# Nanobody designs against an Smr domain-containing protein

The target is an Smr domain-containing protein from a Planctomycetota bacterium: MARGKQDRPWEAQLRVDLHGKNRETAIWATKQAVFDARRRGFTRLEVIVGRGLGTQDGKAILKPVVEKWLHGPEARAAGVRDAQPGPGGGTFRVSVTPPERTVGGS

The starting nanobody, numbered sequentially and not by an antibody scheme: EVQLVESGGGLVQAGESLRLSCAASGSISDFFTVGWYRQPPGKQREGVAAIISEDVAMYAESVKGRFAISKANAKNTVYLQMNSLRPEDTAVYYCKVSRIFRDYWGQGTQVTVSS

Predicted starting complex, target first:
Amino acid sequence: MARGKQDRPWEAQLRVDLHGKNRETAIWATKQAVFDARRRGFTRLEVIVGRGLGTQDGKAILKPVVEKWLHGPEARAAGVRDAQPGPGGGTFRVSVTPPERTVGGS
Amino acid sequence: EVQLVESGGGLVQAGESLRLSCAASGSISDFFTVGWYRQPPGKQREGVAAIISEDVAMYAESVKGRFAISKANAKNTVYLQMNSLRPEDTAVYYCKVSRIFRDYWGQGTQVTVSS
Repeated sequence: MARGKQDRPWEAQLRVDLHGKNRETAIWATKQAVFDARRRGFTRLEVIVGRGLGTQDGKAILKPVVEKWLHGPEARAAGVRDAQPGPGGGTFRVSVTPPERTVGGS
Repeated sequence: EVQLVESGGGLVQAGESLRLSCAASGSISDFFTVGWYRQPPGKQREGVAAIISEDVAMYAESVKGRFAISKANAKNTVYLQMNSLRPEDTAVYYCKVSRIFRDYWGQGTQVTVSS
């Protein structure tokens, strides 16, 4: 059976904080962070959405929207390989495909 | 230091087109992202279009199919072609270029679309 805890020690190479953004702006910032990570050769991106229940009137508006995007076809095309909830429920740990230009895919 | 100068804004009727230009004082080949943002009256600044790699552009959902971003590296200029303009596109439009550690913004150019 898979463990409830995942990789240790997972450490973000890049973080994007989405607190205070509306849904469209949050998706925009997430996309940009994915491409920025890829350009820098980073593969571990942390997306900070907040816990939702403690930040607003009980609405976790960004978390489900960002989660849906991270698992959708646009995110896959942008280079997202995987996205898992981080500890504490206020973040996503995103794995990003490195650029493949050196292997002849450019 | 990089300076960005936007031009091409103005007042137009709904359905018309405008082309915005952003001229950079330094080479834009060193930048990782170039793009356009806008701030509608009373709203947060939002992304409109960005070139994020040689062959990849991203667009806000509200402008897909109507706006096109491009760049001319030889002229150090970024463009935003805006077709089928709507009153909701009324905003101050800003050019942005990004390096790993720094963003540079233009002063903005007003676009007003009347019905």

Every structure and binding effect described here is computed, not measured.

1. The first design changes binder Phe32 to Leu in CDR1, and Ala50 to Val, Val56 to Pro and Tyr59 to Val in CDR2. The starting nanobody has no reliable placement on the target, so these residues have no known partners. Together the mutations produce a predicted loss in binding. The variant cannot be placed either, leaving no contacts to explain the loss, and the starting sequence remains the running best.

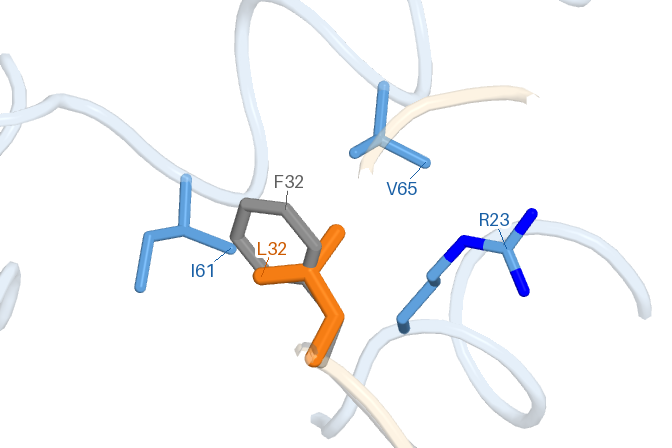
Binder Phe32 to Leu near target Arg23, Ile61 and Val65, with the old side chain gray, the new one orange and target residues blue. Only one of the repeated predictions is pictured each time, with dashes for its possible hydrogen bonds; only those that persist from model to model count as bonds in the text.

2. Here Ser98 to Ala and Ile100 to Arg are examined, both in the binder's CDR3 and neither with an established contact. Predicted binding is enhanced, and the pair is carried forward as the running best. The nanobody now takes a defined position, with Ala98 grazing target Arg40 and Arg100 grazing target Arg40 and Phe42. Such light contacts do little to explain the gain, which cannot be assigned to either mutation alone.

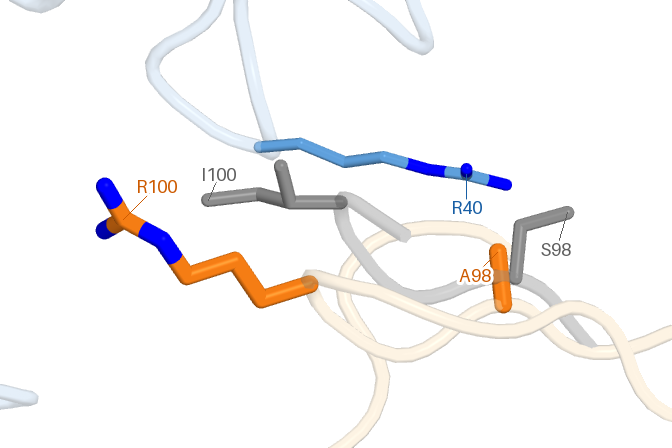
Binder Ile100 to Arg and Ser98 to Ala, shown with target Arg40.

3. Binder Thr33, in CDR1, lies against target Asp36 and hydrogen-bonds to it, while binder Arg100 brushes target Arg40 and Phe42. If the binder is given Thr33 to Phe and Arg100 to Phe, it is predicted to bind much worse. The complex loses its defined arrangement. A phenyl ring at 33 cannot keep the hydrogen bond and may be too bulky, though the change at 100 could contribute.

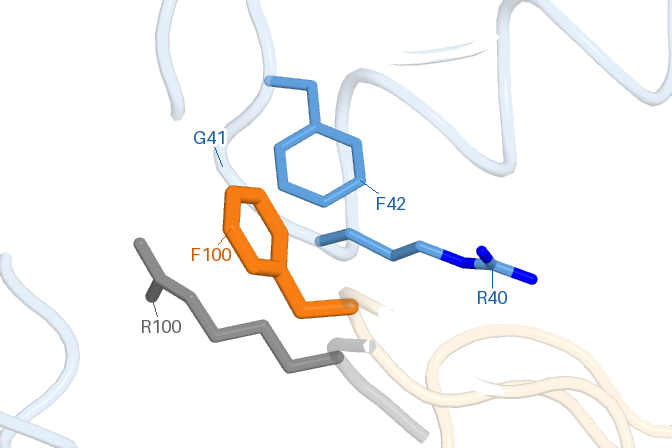
Binder Arg100 to Phe beside target Arg40, Gly41 and Phe42.

4. This design changes Lys96 to Val and Asp103 to Leu, at either end of the binder's CDR3. Lys96 forms a salt bridge with target Asp36, and Asp103 forms one with target Arg40. Modelled with the target, the variant is seemingly a far weaker binder. No dependable pose remains, probably because hydrophobic side chains offer these charged target residues nothing in place of their lost partners.

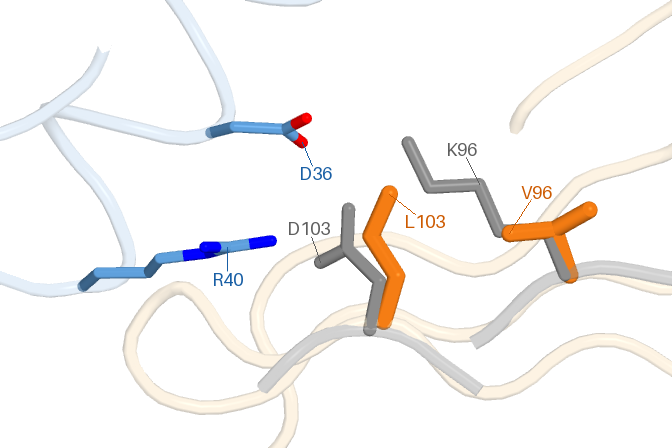
Binder Asp103 to Leu and Lys96 to Val, with target Asp36 and Arg40.

5. Binder Tyr59 lightly touches target Trp28, and binder Arg99 in CDR3 lightly touches target Arg40. Introduced into the running best, Tyr59 to Arg and Arg99 to Ile produce a loss in predicted binding. The nanobody's position becomes uncertain. Both original contacts are marginal, so they give little clue to the cause.

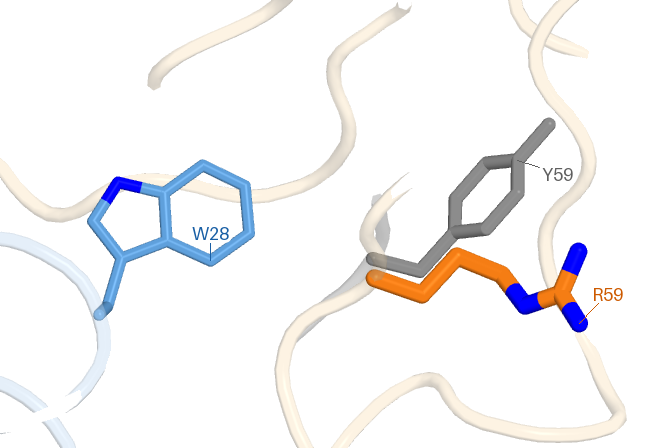
Binder Tyr59 to Arg, shown with target Trp28.

6. Next come Ser53 to Ala and Tyr59 to Trp in the binder's CDR2, where Ser53 skims target Arg39 and Tyr59 skims target Trp28. Computed binding is diminished. The nanobody shifts, leaving Ala53 just within reach of target Asp36, Arg39 and Arg40, while binder Phe32 moves from target Arg39 to Leu14, Asp36 and Phe42. Trp59 still only grazes target Trp28, so the larger ring appears to add no useful packing.

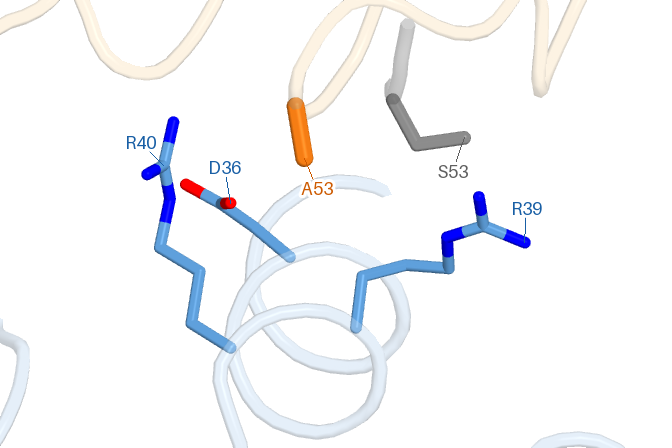
Binder Ser53 to Ala near target Asp36, Arg39 and Arg40.

7. Binder Tyr59 sits at the edge of target Trp28, and binder Arg100 at the edge of target Arg40 and Phe42. With Tyr59 to Leu and Arg100 to Leu, the nanobody is predicted to bind worse. It no longer settles in one place. Designs with Val, Arg, Trp or Leu at 59 have all lost ground, which suggests keeping the tyrosine, although none changes it alone.

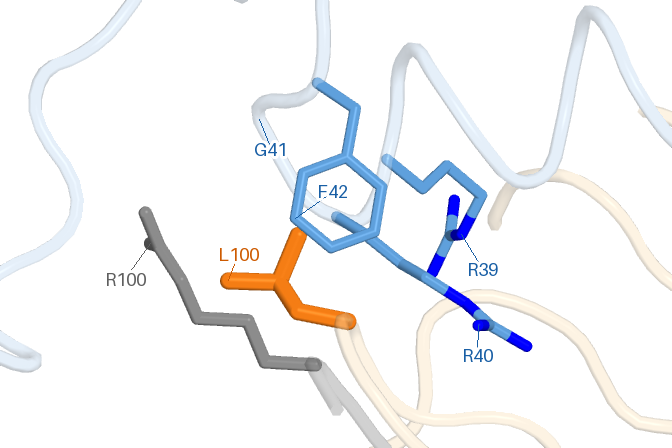
Binder Arg100 to Leu alongside target Arg39, Arg40, Gly41 and Phe42.

8. The mutations here are Ile52 to Asn in CDR2 and Arg99 to Asp in CDR3. Binder Ile52 rests on target Phe35 and hydrogen-bonds through its backbone to target Arg39, while binder Arg99 grazes target Arg40. The modelled variant is seemingly a far stronger binder and becomes the running best. In a shifted pose, Asn52 stays on target Phe35 and Asp99 makes a backbone hydrogen bond to target Arg39. Binder Ala50 and Val56 also close onto Phe35, and binder Glu54 gains a salt bridge with target Arg38. Swapping a positive charge for a negative one plausibly eases the approach to the target's run of arginines, but the two mutations are not tested separately.

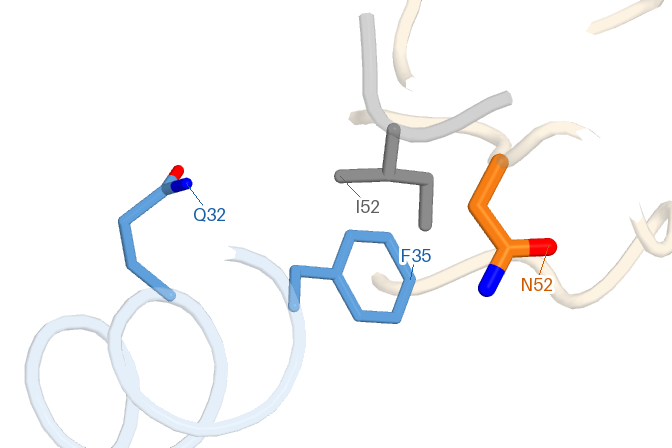
Binder Ile52 to Asn, with target Gln32 and Phe35.

9. Binder Met58, in CDR2, now lies across target Trp28, Lys31, Gln32 and Phe35, and binder Arg100 brushes target Arg39. Introducing Met58 to Tyr and Arg100 to Leu produces a predicted loss in binding. The nanobody docks differently: Tyr58 meets target Pro73, Arg76 and Ala77, while Leu100 contacts target Phe35 and makes a backbone hydrogen bond to target Gln32. A rigid ring may not follow the helix surface as flexible methionine does.

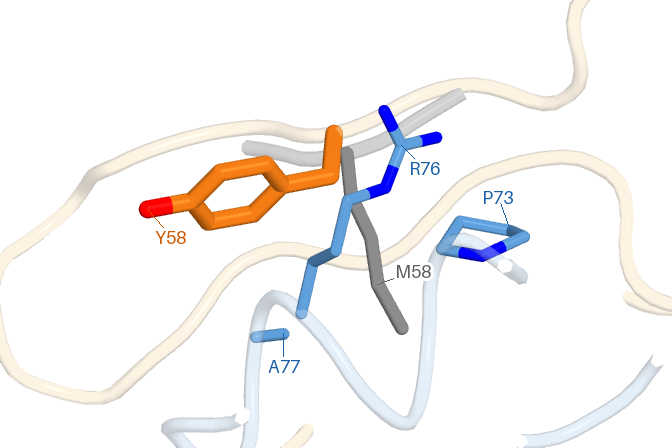
Binder Met58 to Tyr near target Pro73, Arg76 and Ala77.

10. Here Phe32 to Val and Lys96 to Asn are examined. Binder Phe32 leans on target Arg39, and binder Lys96 now only grazes target Gln32. Predicted binding is sharply diminished, and the pose is no longer reliable. The contacts do not account for so large a drop. Both designs that replace Lys96 fare badly, so it may help support CDR3, but that is an inference.

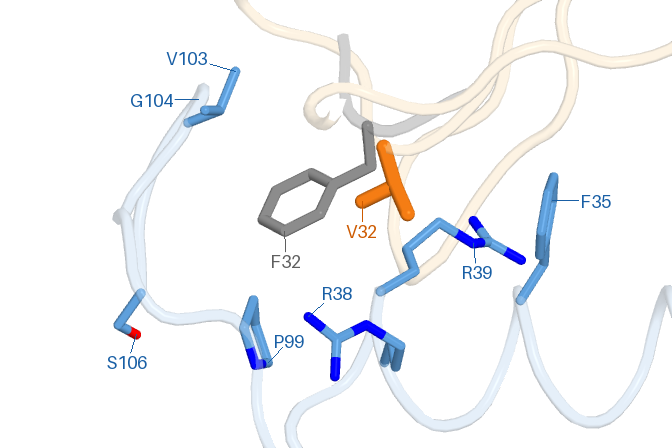
Binder Phe32 to Val, with target residues including Phe35, Arg38 and Arg39.

11. This design combines Phe31 to Met, Phe32 to Tyr, Met58 to Ser and Arg100 to Tyr. Binder Phe31 has no lasting target contact, Phe32 and Arg100 meet target Arg39, and Met58 spans the target helix from Trp28 to Phe35. So changed, the nanobody is expected to bind much worse. It has no convincing placement. Serine is too short to replace methionine's packing, making it a plausible culprit among the four.

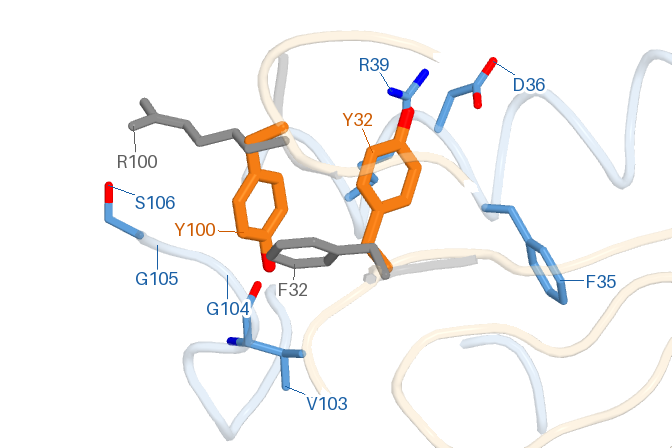
Binder Phe32 to Tyr and Arg100 to Tyr, with target residues including Phe35, Asp36 and Arg39.

12. The next mutations are Ser29 to Phe, Thr33 to Phe, Ala98 to Val and Arg102 to Pro. Binder Ser29 has no steady partner, Thr33 sits against target Phe35, Ala98 against target Arg39, and Arg102 just reaches that arginine. In the model this variant is seemingly a far weaker binder. Its position on the target is unresolved. Phe33 again accompanies a large loss, consistent with crowding, though proline could also distort CDR3.

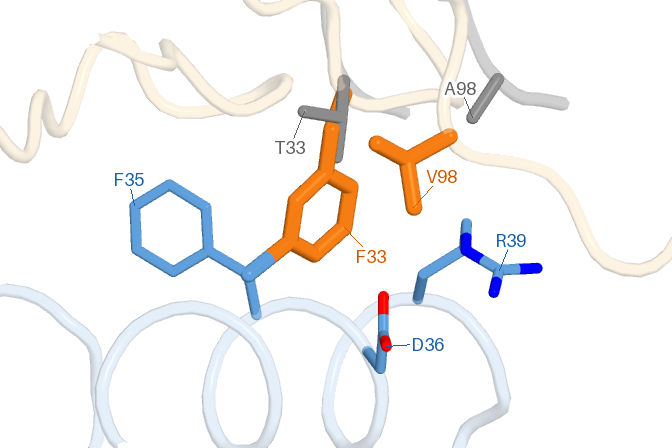
Binder Thr33 to Phe and Ala98 to Val, with target Phe35, Asp36 and Arg39.

13. Binder Ser53 has no regular contact, Glu54 pairs with target Arg38, Met58 covers the patch around target Phe35, and Arg100 skims target Arg39. Introduced together, Ser53 to Met, Glu54 to Phe, Met58 to Glu and Arg100 to Asn produce a large loss in computed binding. No trustworthy pose survives. Removing a salt bridge while placing a carboxylate near the target's aromatic rings could explain this, although the effects cannot be separated.

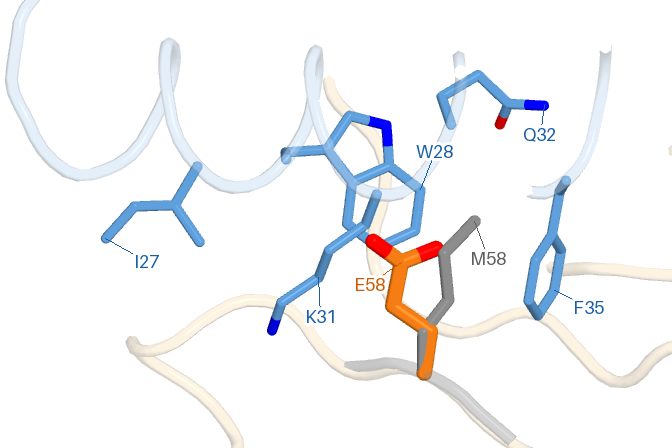
Binder Met58 to Glu beside target Ile27, Trp28, Lys31, Gln32 and Phe35.

14. Ser29 to Gly and Asn52 to Leu are examined next. Binder Ser29 has no stable contact, whereas Asn52 rests on target Phe35. Predicted binding is diminished. Leu52 reaches both target Gln32 and Phe35, but the pose shifts. Binder Ala50 leaves target Phe35 for Trp28, Val56 leaves target Ala77, and Glu54 loses its bridge to target Arg38. New contacts from binder Phe32 to target Arg40 and binder Tyr37 to target Trp28 apparently do not compensate. With the earlier Ile52, this hints that a smaller, polar residue seats CDR2 better.

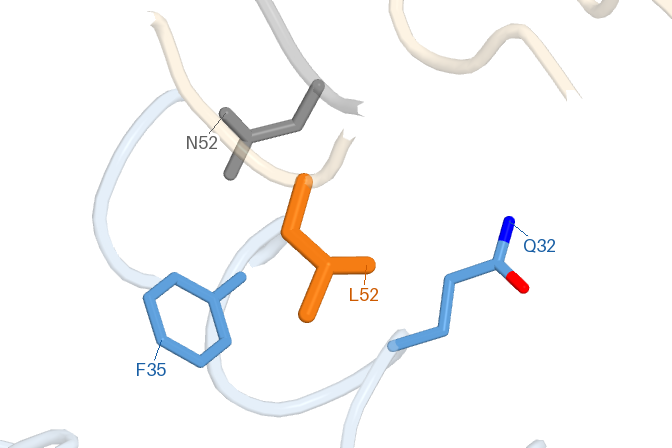
Binder Asn52 to Leu, with target Gln32 and Phe35.

15. Binder Asp30, in CDR1, grazes Gly104 in the target's tail, and binder Asp103 forms a salt bridge with target Arg39. Given Asp30 to Lys and Asp103 to Ala, the nanobody is predicted to bind worse. Neither new residue holds a target contact. The salt bridge is gone and the binder is more positive, which probably suits this arginine-rich surface poorly.

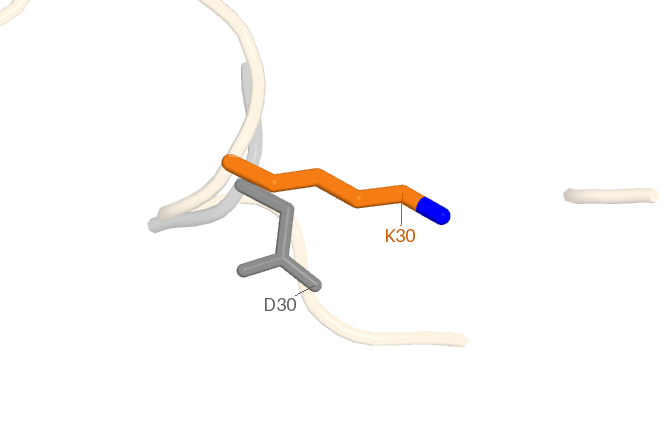
Binder Asp30 to Lys, with no target residue close enough to be drawn.

16. This design changes Glu54 to Ile and Val56 to Leu. Binder Glu54 pairs with target Arg38, and Val56 nestles against target Phe35, Ala77 and Ala78. The modelled variant is seemingly a weaker binder. Leu56 keeps the same partners as valine, while Ile54 only brushes target Arg38, so the missing charge pair is the likelier cause.

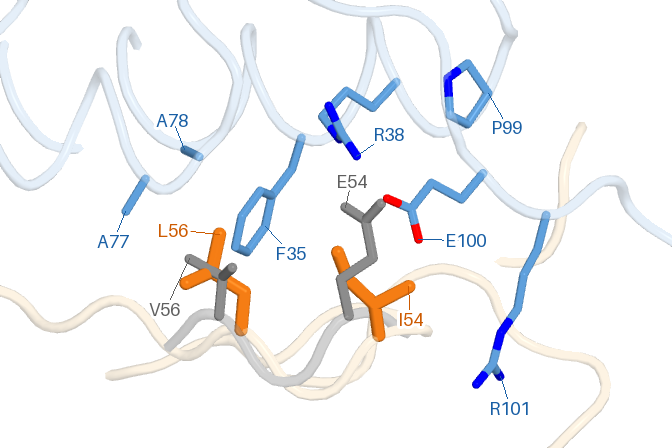
Binder Val56 to Leu and Glu54 to Ile, with target residues including Phe35, Arg38, Ala77 and Ala78.

17. Binder Asp30 skims target Gly104, Ser53 has no steady partner, Asp99 makes a backbone hydrogen bond to target Arg39, and Arg100 grazes the same residue. Introducing Asp30 to Trp, Ser53 to Val, Asp99 to Tyr and Arg100 to Val produces a predicted loss in binding. Trp30 finds no partner, Val53 brushes target Arg101, and positions 99 and 100 keep their contacts. Binder Met58 gains target Trp69 but loses Trp28 and Gln32, and binder Tyr37 loses its hydrogen bond to target Gln32. That loosening, or the removal of two acidic side chains, may be responsible.

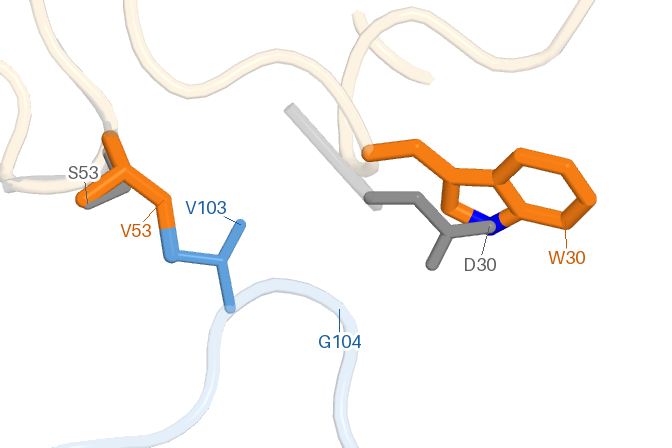
Binder Ser53 to Val and Asp30 to Trp, with target Val103 and Gly104.

18. Here Phe32 to Ala and Arg100 to Asp are examined. Binder Phe32 presses on target Arg39, which binder Arg100 only just reaches. Predicted binding is essentially unaffected, and the running best stays. Both new residues graze target Arg39. Binder Ala98 and Asp103 lose their contacts with it, while binder Ala50 gains target Trp28. A more favorable charge may offset the losses, and neither a ring at 32 nor the Asp103 bridge appears indispensable.

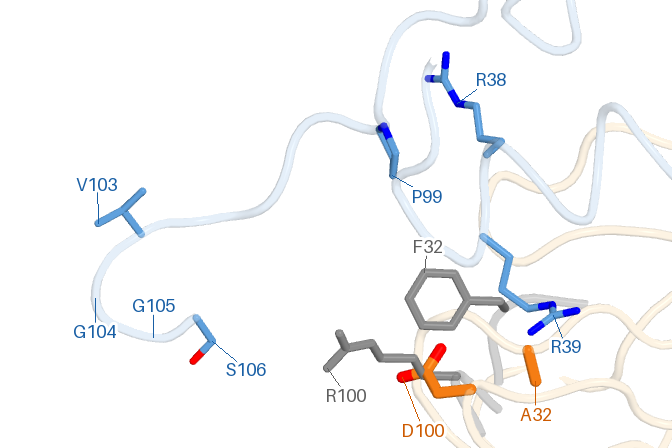
Binder Phe32 to Ala and Arg100 to Asp, with target residues including Arg38 and Arg39.

19. This design makes Phe32 to Leu, Thr33 to Leu, Ala98 to Ser and Phe101 to Trp. Binder Phe32 and Ala98 lie against target Arg39, Thr33 lies against target Phe35, and Phe101 in CDR3 has no lasting contact. With these mutations the nanobody is predicted to bind better, and it becomes the running best. Leu32 and the restored Ser98 stay on target Arg39, Leu33 spans target Phe35 and Arg39, and Trp101 settles against target Arg40 and Phe42. Binder Arg100 also gains packing and a backbone hydrogen bond with target Arg40. The wider coverage probably explains the gain, though no single mutation can take the credit.

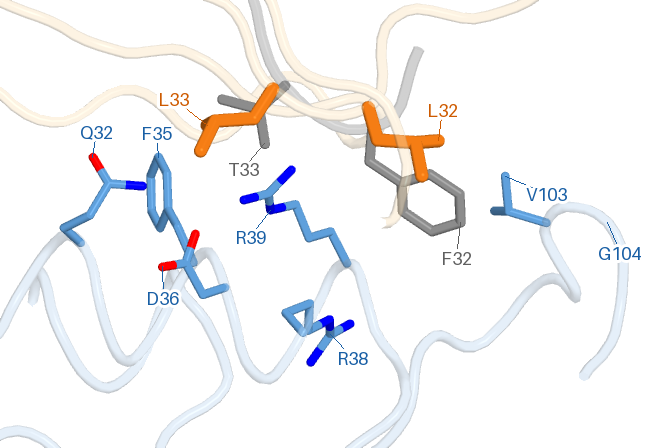
Binder Thr33 to Leu and Phe32 to Leu, with target residues including Phe35, Asp36, Arg38 and Arg39.

Design 19 is the best overall, with a confidently modelled interface and far better predicted binding than the start. It carries Leu32, Leu33, Asn52, Asp99, Arg100 and Trp101: EVQLVESGGGLVQAGESLRLSCAASGSISDFLLVGWYRQPPGKQREGVAAINSEDVAMYAESVKGRFAISKANAKNTVYLQMNSLRPEDTAVYYCKVSDRWRDYWGQGTQVTVSS

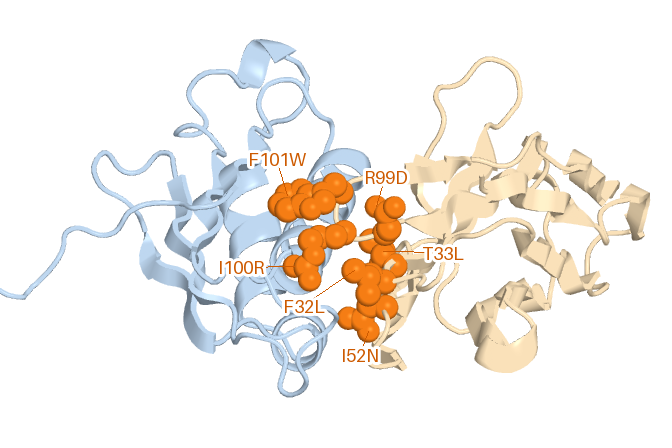
The final complex, with the target pale blue, the binder pale orange and side chains that differ from the start as orange spheres.

The predictions favor a binder that covers the target helix from Trp28 to Arg40 with moderately sized side chains. Target Phe35 is the hub, surrounded by binder Leu33, Ala50, Asn52 and the flexible Met58. Binder Val56 and Met58 extend the packing to target Trp69, Ala77 and Ala78, while framework Tyr37 rests on target Trp28 and hydrogen-bonds to target Gln32.

At the target's arginines, the predictions favor acidic partners combined with packing along the side chains. Binder Glu54 pairs with target Arg38. Target Arg39 takes a salt bridge from binder Asp103, a backbone hydrogen bond from Asp99, and packing from Leu32, Leu33 and Ser98. Binder Arg100 lies along target Arg40, and the large ring of Trp101 covers target Arg40 and Phe42. Elsewhere, binder Tyr59 makes a backbone hydrogen bond to target Lys31. Framework Glu61 and Lys64 pair with target Lys31 and Glu74 respectively, though each also sits near a like charge.

The predictions disfavor Phe at binder position 33, Ile or Leu at 52, replacing Met58, Tyr59 or Lys96, and trading acidic residues near the arginines for hydrophobic ones. Every design changes several residues at once, so these preferences are inferred from combinations.